Biochemist: A binder has to draw a protein's greasy side chains away from water without stranding the charged ones beside them. This site, on a bacterial ABC transporter domain-containing protein, mixes both kinds.

The target sequence is: MFIEAKNLTIKYGDKVIHKDASFHIKEGEIYGFLGGSGSGKTTLMKTLIYLKEPSDGKVYMFDKDLWSLNINQREEIKLKTGVMFQFGALYSSMNVLDNIGVLLREYSSLNKNDIRDISMFWLKKSGLKEDAAKLFPSELSGGMKKRVALARALVLSPRVLFLDEPNSGLDPVSARRMDELIVSLRDSLGITVGMVTHDSDSIFNILDRFLIIDNKKVAFEGNIEEVKNFENNPLKELFDSKNKEN

The starting minibinder is: MKGLTMAEFLEVLDNGEYTAEELIEYAVAAKKKNPARFKAVMMAIRLDAPKEIADYVHREVDKV

The two are predicted to dock like this:
């Protein structure tokens, strides 16, 4: 298993978010974290990126016990992961190119020209035109902000990419283009992708496997064909909705 | 391809006028110079070179 979570308990104070959650992500998978609003899907992903330490259980990534590592070892893991947050989290005082390159400036010894060149490369690969480089976040559409955030997540050349609701707030065409880009990146680079989503087209069309959170537990883990045949299918409403629209 | 800036390398890679050996040489030089530069070069090769060439380059560079 490339990424493995074993028997996680996750709490904020005395409030239990997840109890006894187990799952695994295979190398090169596009893996989904699914569940209803407020189910804690983002919290579960945060345990994989050093943003929420589980109260109990273990997380393994790159054959290492993630939360047992010291500060320097954790930095090595962080340099192999990229994260796109739901609301972009772009620095309003930086233009697009500077937002994309910020992690290279912080974590590499590259000169300014190399940082610019690599940042521009990812700007273009995220589907933006070169002339967007000088724009500031206030001048971007929601779709453009998401593409900038994706480029920034990729700028350190990660092995694993974590995406928090990459399609939220996008029109249907823009959402499908984002999905196509994510699949293309995985196919070309062989990277592993973990994403929080509730978008039905993403679930049906691009996820290889996923988990579904219900009642603070992992109620299901598998692929779309497996969930279709699952007794008490947690996605039944989505399947019924898709069929009626045909 | 030896001695190209990152921007020049990326443009040559996009235009498709190179040999696998030239990509290997550039990648090995980047590996000796800076880890972040190396990672960016190898990932760009994965994205823009034909799959067989990218796979070959990665195997050969791993030997170094």
């Amino acid at each position: 298993m490339f990424i493995e979570a074993k028997n996680l308990t996750i709490k904020y104070g005395d409030k239990v978010i997840h109890k006894d959650a187990s799952f695994h992500i295979k190398e090169g998978e596009i893996y989904g974290f699914l569940g209803g609003s407020g189910s804690g899907k983002t919290t579960l992903m945060k345990t994989l990126i050093y943003l929420k330490e589980p109260s109990d259980g273990k997380v393994y990534m790159f054959d290492k016990d993630l939360w047992s590592l010291n500060i320097n070892q954790r930095e090595e893991i962080k340099l192999k992961t990229g994260v796109m947050f739901q609301f972009g989290a772009l620095y309003s005082s930086m233009n697009v190119l500077d937002n994309i390159g910020v992690l290279l400036r912080e974590y590499s010894s590259l000169n300014k020209n190399d940082i610019r060149d690599i940042s521009m490369f990812w700007l273009k690969k995220s589907g933006l035109k070169e002339d967007a480089a000088k724009l500031f976040p206030s001048e971007l559409s929601g779709g453009m902000k998401k593409r900038v955030a994706l480029a920034r997540a990729l700028v350190l050349s990660p092995r694993v990419l974590f995406l928090d609701e990459p399609n939220s707030g996008l029109d249907p065409v823009s959402a499908r283009r984002m999905d196509e880009l994510i699949v293309s990146l995985r196919d070309s680079l062989g990277i592993t992708v973990g994403m929080v989503t509730h978008d039905s087209d993403s679930i049906f069309n691009i996820l290889d496997r996923f988990l579904i959170i219900d009642n603070k537990k992992v109620a299901f883990e598998g692929n779309i064909e497996e969930v279709k045949n699952f007794e008490n299918n947690p996605l039944k409403e989505l399947f019924d909705s898709k069929n009626k629209e045909n | 391809m030896k001695g190209l800036t990152m921007a020049e390398f990326l443009e040559v890679l996009d235009n498709g006028e190179y040999t696998a050996e030239e990509l290997i040489e550039y990648a090995v030089a980047a590996k000796k110079k800076n880890p972040a530069r190396f990672k960016a070069v190898m990932m760009a090769i994965r994205l823009d070179a034909p799959k067989e060439i990218a796979d070959y380059v990665h195997r050969e560079v791993d030997k170094v």

Structural biologist: All the structures and outcomes here are computed, with each design judged at its predicted interface, and none is measured. The binder begins with its first and third helices against a helical face of the target and the neighbouring loops.

Biochemist: Will Ala7→Thr let the binder engage the target more strongly?

Structural biologist: No, less strongly, by prediction. Ala7, in the first helix, rests against the target's Asp117 and hydrogen-bonds to it through the backbone. Threonine keeps that bond and adds a side-chain one, but loses the snug contact. Its branched shape may suit this helical position poorly. The starting design remains the running best.

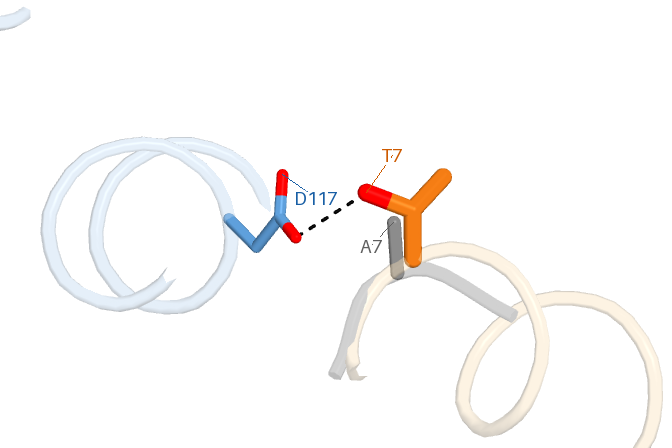
Ala7→Thr beside Asp117, with the old side chain gray, the new one orange and target residues blue. Dashes in these pictures mark polar contacts in a single prediction; the text counts only contacts that most of the models share.

Biochemist: Does the binder bind better with Arg37→Tyr and Ala44→Glu?

Structural biologist: No, it is predicted to be far worse, with no reliable bound arrangement. In the third helix, Arg37 forms a salt bridge with the target's Asp114, and Ala44 touches the target's Phe121. Removing a charge partner and putting an acid against an aromatic ring could each be costly. Neither change is kept.

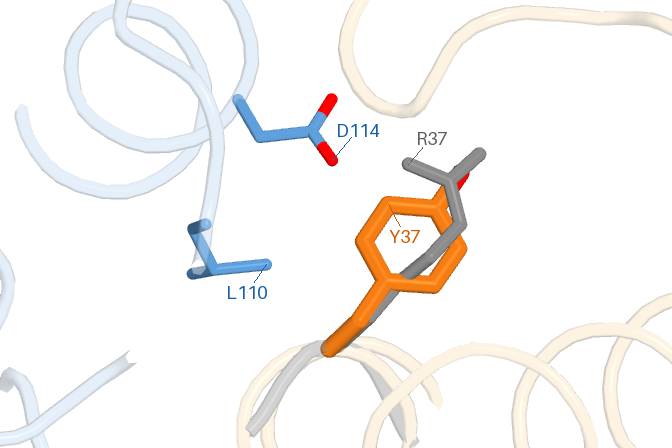
Arg37→Tyr near target Leu110 and Asp114, with the variant laid onto the earlier pose.

Biochemist: What's the binding outcome of Met43→Tyr?

Structural biologist: A predicted improvement. Met43, in the third helix, lies against the target's Trp122, Ser157 and Leu189. Tyrosine retains those, reaches Pro158 and Ile191, and hydrogen-bonds to the Pro158 backbone. The ring probably fills this largely nonpolar pocket while its hydroxyl finds a polar partner. The binder's Asp14 also gains a salt bridge to the target's Lys125. This becomes the running best.

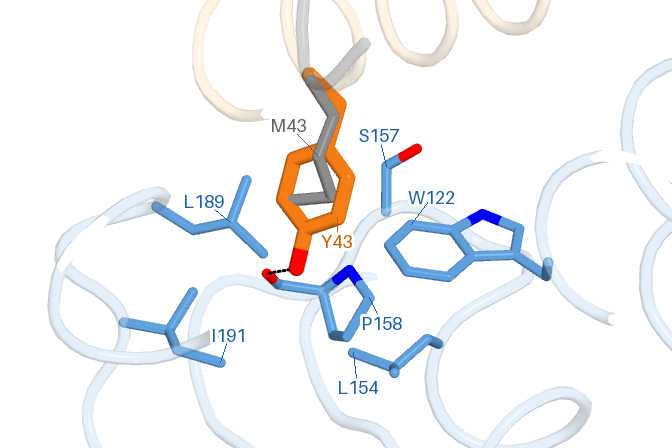
Met43→Tyr among target Trp122, Ser157, Pro158, Leu189 and Ile191.

Biochemist: Would Tyr43→Glu help or hurt the interaction?

Structural biologist: Hurt, and badly, in the prediction. Glutamate hydrogen-bonds to the target's Ser157 and still touches Leu189, but gives up Trp122, Pro158 and Ile191. A carboxylate is expensive to pull out of water, and it cannot donate a hydrogen bond to a backbone carbonyl. Tyr43 stays.

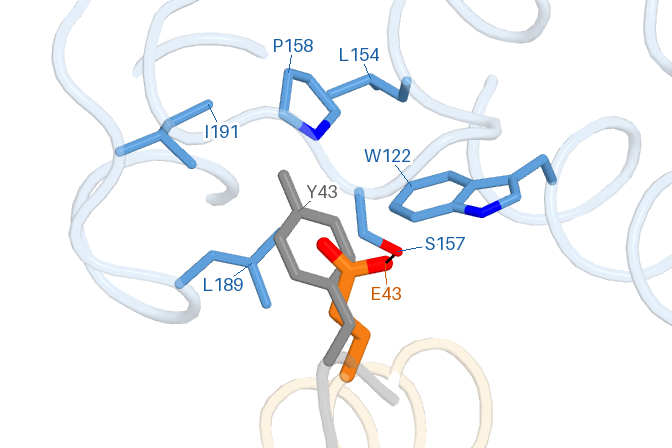
Tyr43→Glu with target Trp122, Ser157, Pro158 and Leu189.

Biochemist: Where does the variant with Arg37→Lys and Asp48→Phe land relative to the running best?

Structural biologist: Below it in predicted binding. Lys37 preserves the salt bridge to the target's Asp114 and adds contact with Leu110. Further along the helix, Phe48 trades a salt bridge with the target's Lys125 for contact with Phe121, which the binder's Ala44 no longer touches. Asp14 loses Lys125 too. Leaving that lysine unpaired may be the cost, but the changes aren't separated, and both are dropped.

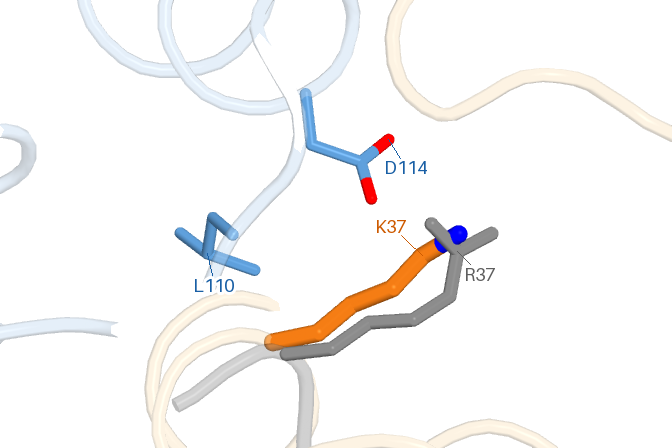
Arg37→Lys beside target Leu110 and Asp114.

Biochemist: Is the Tyr43→Leu variant a stronger or weaker binder than the running best?

Structural biologist: Much weaker, as modelled. Leucine touches the target's Trp122, Ser157 and Leu189, as methionine does, but misses Pro158 and Ile191 and offers no side-chain hydrogen bond. Being hydrophobic is apparently not enough here, so tyrosine remains.

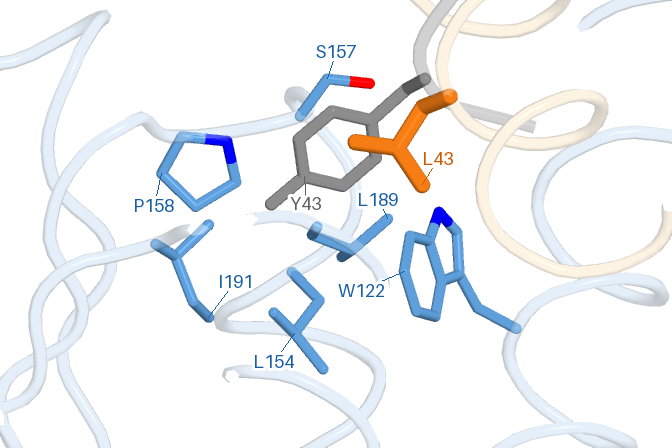
Tyr43→Leu with target Trp122, Ser157, Pro158, Leu189 and Ile191.

Biochemist: Will Asn34→His with Leu47→Ala give stronger engagement?

Structural biologist: No, the expected binding is weaker. In the loop before the third helix, His34 keeps asparagine's hydrogen bond to the target's Ser109 and settles against Ser109 and Leu110. Leu47, in that helix, nestles among the target's Phe121, Trp122, Leu189 and Lys125. Alanine loses Trp122 and holds Lys125 only by a backbone hydrogen bond. I suspect the lost nonpolar bulk, though histidine may contribute. The pair is set aside.

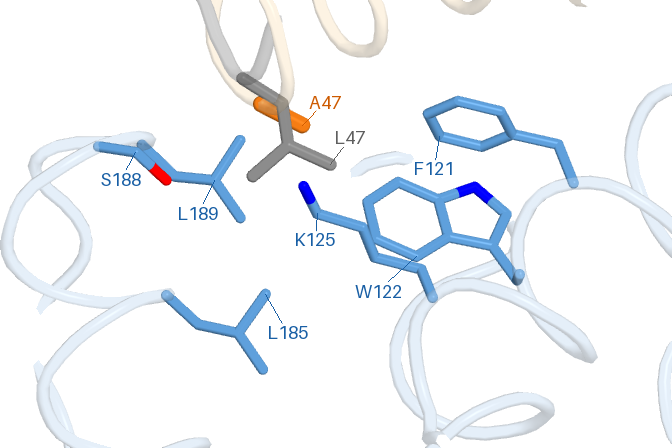
Leu47→Ala facing target Phe121, Trp122, Lys125 and Leu189.

Biochemist: Does the binder bind better with Leu47→Asp?

Structural biologist: No, the prediction is far worse and yields no trustworthy placement on the target. Although the target's Lys125 is nearby, aspartate would put a short, charged side chain where leucine covers aromatic and aliphatic groups. Together with the alanine variant, that suggests a need for nonpolar bulk. Leu47 stays.

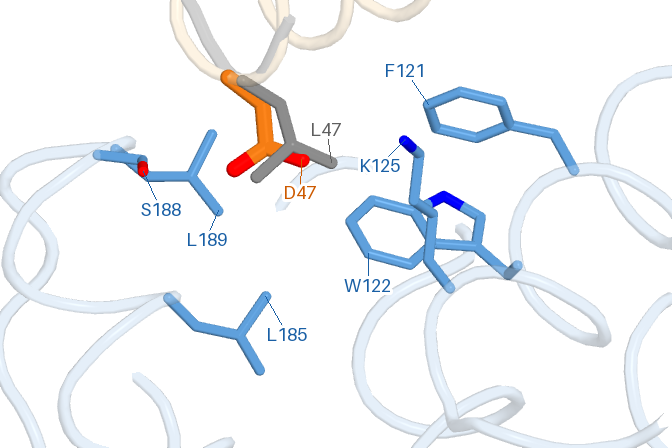
Leu47→Asp near target Phe121, Trp122, Lys125 and Leu189, with the variant laid onto the earlier pose.

Biochemist: What's the binding outcome of Arg37→Ala plus Arg46→His?

Structural biologist: A computed reduction. Ala37 gives up the salt bridge to the target's Asp114 and only grazes Leu110, although the binder's Lys33 takes over the pairing. Arg46, also in the third helix, lies against the target's Leu189, whereas histidine just brushes it and Ser188. Either shorter side chain could be responsible, and both arginines are retained.

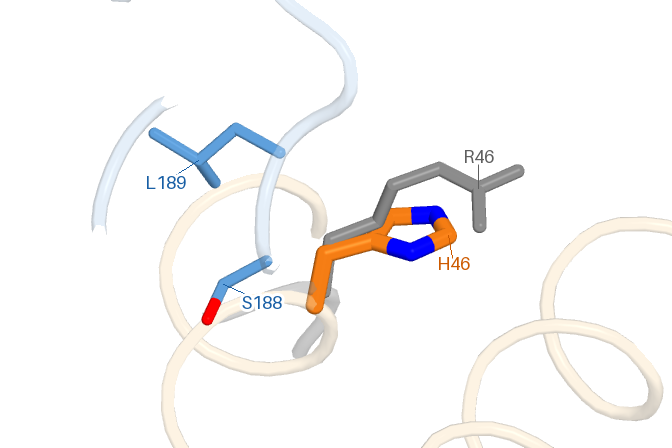
Arg46→His beside target Ser188 and Leu189.

Biochemist: Would Asp14→Ile and Asp48→Ser help or hurt?

Structural biologist: They are predicted to hurt. These aspartates, in the first and third helices, both pair with the target's Lys125. Ile14 moves to Phe121 instead, and Ser48 makes only faint contact with Phe121 and Lys125. As in the Phe48 variant, added nonpolar contact seems not to repay leaving the lysine without an acid. The running best is unchanged.

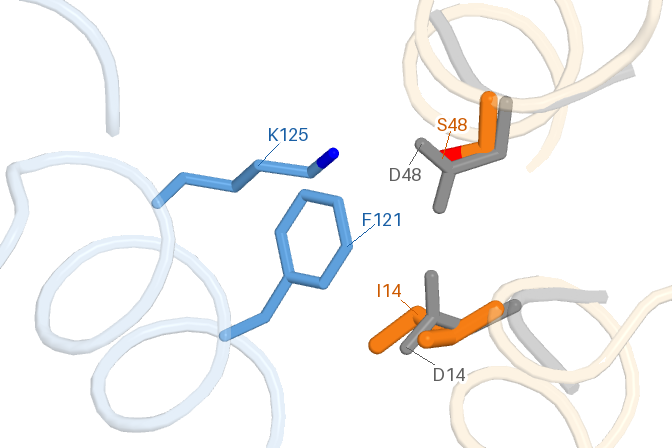
Asp48→Ser and Asp14→Ile near target Phe121 and Lys125.

Biochemist: Where does the Tyr43→Arg variant land?

Structural biologist: On par with the running best, by prediction. Arginine loses the target's Trp122 and Ile191, but touches Ser157 and Leu189 and hydrogen-bonds to the backbones of Ser157 and Pro158. Like tyrosine, and unlike methionine, leucine or glutamate, it can donate a hydrogen bond deep into that loop, which may offset the lost packing. With no gain, Tyr43 stays.

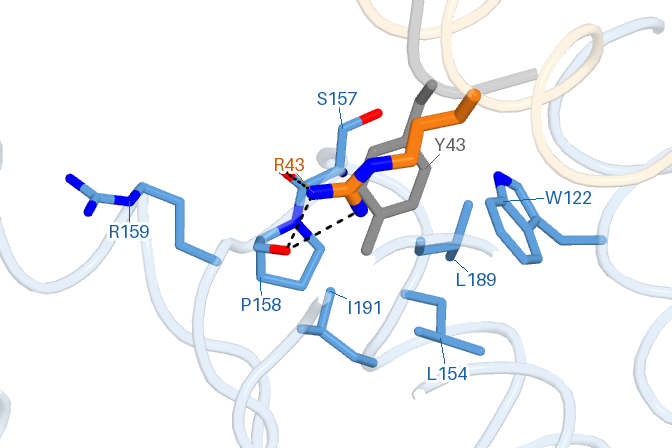
Tyr43→Arg with target Trp122, Ser157, Pro158, Leu189 and Ile191.

Biochemist: Is a variant with Met6→Arg and Leu10→Ile stronger or weaker?

Structural biologist: Far weaker in the model, and it docks differently. In the first helix, Met6 normally touches the target's Asp117 and Ile118, and Leu10 touches Phe121. Now Arg6 hydrogen-bonds to the Pro158 backbone beside Gly190 and Ile191, while Ile10 meets Arg159. The helix has left its original patch, and neither change is carried forward.

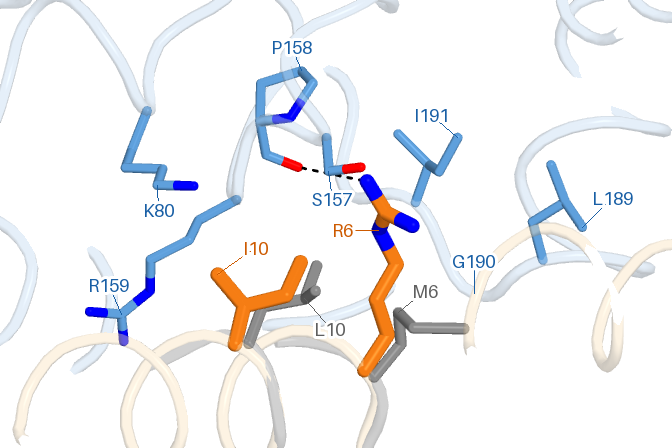
Met6→Arg and Leu10→Ile near target Pro158, Arg159, Gly190 and Ile191, with the old binder laid onto the new pose.

Biochemist: Will Met6→Arg alone let the binder engage more strongly?

Structural biologist: No, predicted engagement is far weaker, again in a different pose. Arg6 leaves the target's Asp117 and Ile118 for the Pro158 backbone, Leu189 and Ile191. So this change suffices to displace the binder without Ile10. Even with an acid nearby, the original spot seems to prefer an uncharged side chain. Met6 is kept.

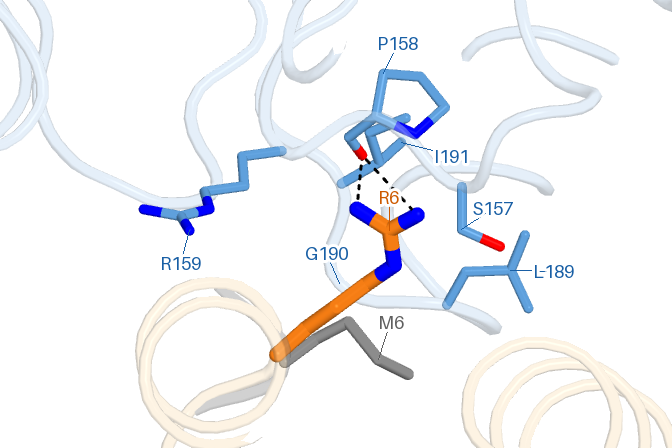
Met6→Arg near target Pro158, Leu189 and Ile191, with the old binder laid onto the new pose.

Biochemist: Does the binder bind better with Lys39→Arg?

Structural biologist: No, about the same, as computed. In the running best, Lys39 of the third helix hydrogen-bonds to the backbones of the target's Leu79 and Leu156 and touches Ser157. Arginine only skims Leu156 and Ser157. Those bonds may be worth little, perhaps because water competes for them. Lysine stays.

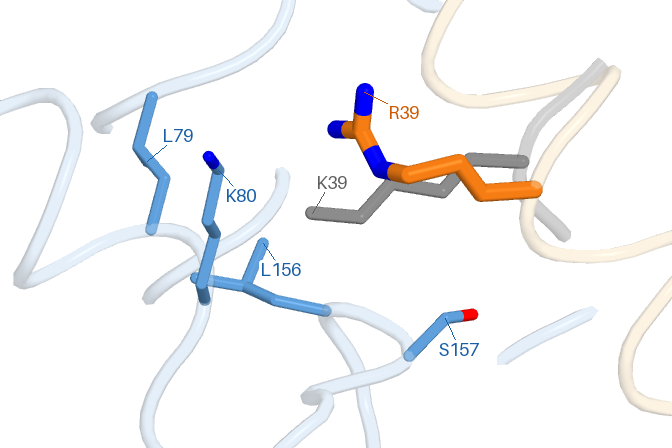
Lys39→Arg near target Leu79, Leu156 and Ser157.

Biochemist: What's the binding outcome of Glu8→Gln with Ala30→Ser?

Structural biologist: An improvement in predicted binding. Position 8 is in the first helix and position 30 in the second, and neither steadily touches the target before or after. Elsewhere, the binder's Asn34 regains contact with Leu110 and its Arg46 adds Ser188, while the Asp14–Lys125 and Lys39–Leu79 links disappear. The contacts don't clearly explain the gain, and neither change can be credited alone. Both are kept.

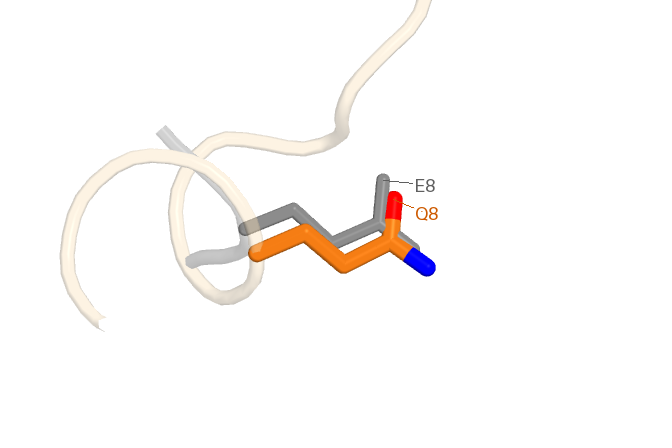
Glu8→Gln, with no target residue close enough to be drawn.

Biochemist: Which design is best overall?

Structural biologist: That one, combining Met43→Tyr, Glu8→Gln and Ala30→Ser. It is predicted to bind far better than the start, with a confidently modelled interface.

Its sequence is: MKGLTMAQFLEVLDNGEYTAEELIEYAVASKKKNPARFKAVMYAIRLDAPKEIADYVHREVDKV

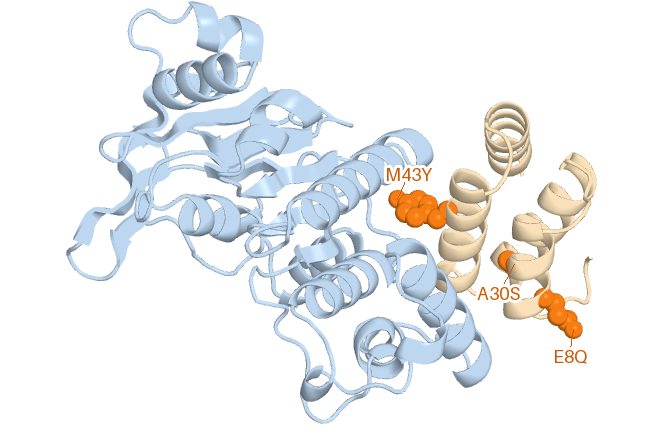
The final complex, with the target pale blue, the binder pale orange and side chains that differ from the start as orange spheres.

Biochemist: What does this target want from a binder?

Structural biologist: The predictions favor a nonpolar core, with the binder's Met6, Leu10 and Leu47 and its small Ala40 and Ala44 covering the target's Ile118, Phe121, Trp122 and Leu189. Binder position 43 appears to want a long hydrogen-bond donor that reaches the Pro158 backbone. Tyrosine does that while filling the pocket, and arginine is comparable. Position 7 fares better as alanine than threonine, and position 39 accepts lysine or arginine.

Around the core, the favored designs pair the binder's Arg37 with the target's Asp114 and its Asp48 with Lys125, though those positions only ever change alongside others. The predictions argue against arginine at binder position 6, acids at 43 or 47, and leucine at 43. They also caution against judging a change by an added contact without asking what it gives up.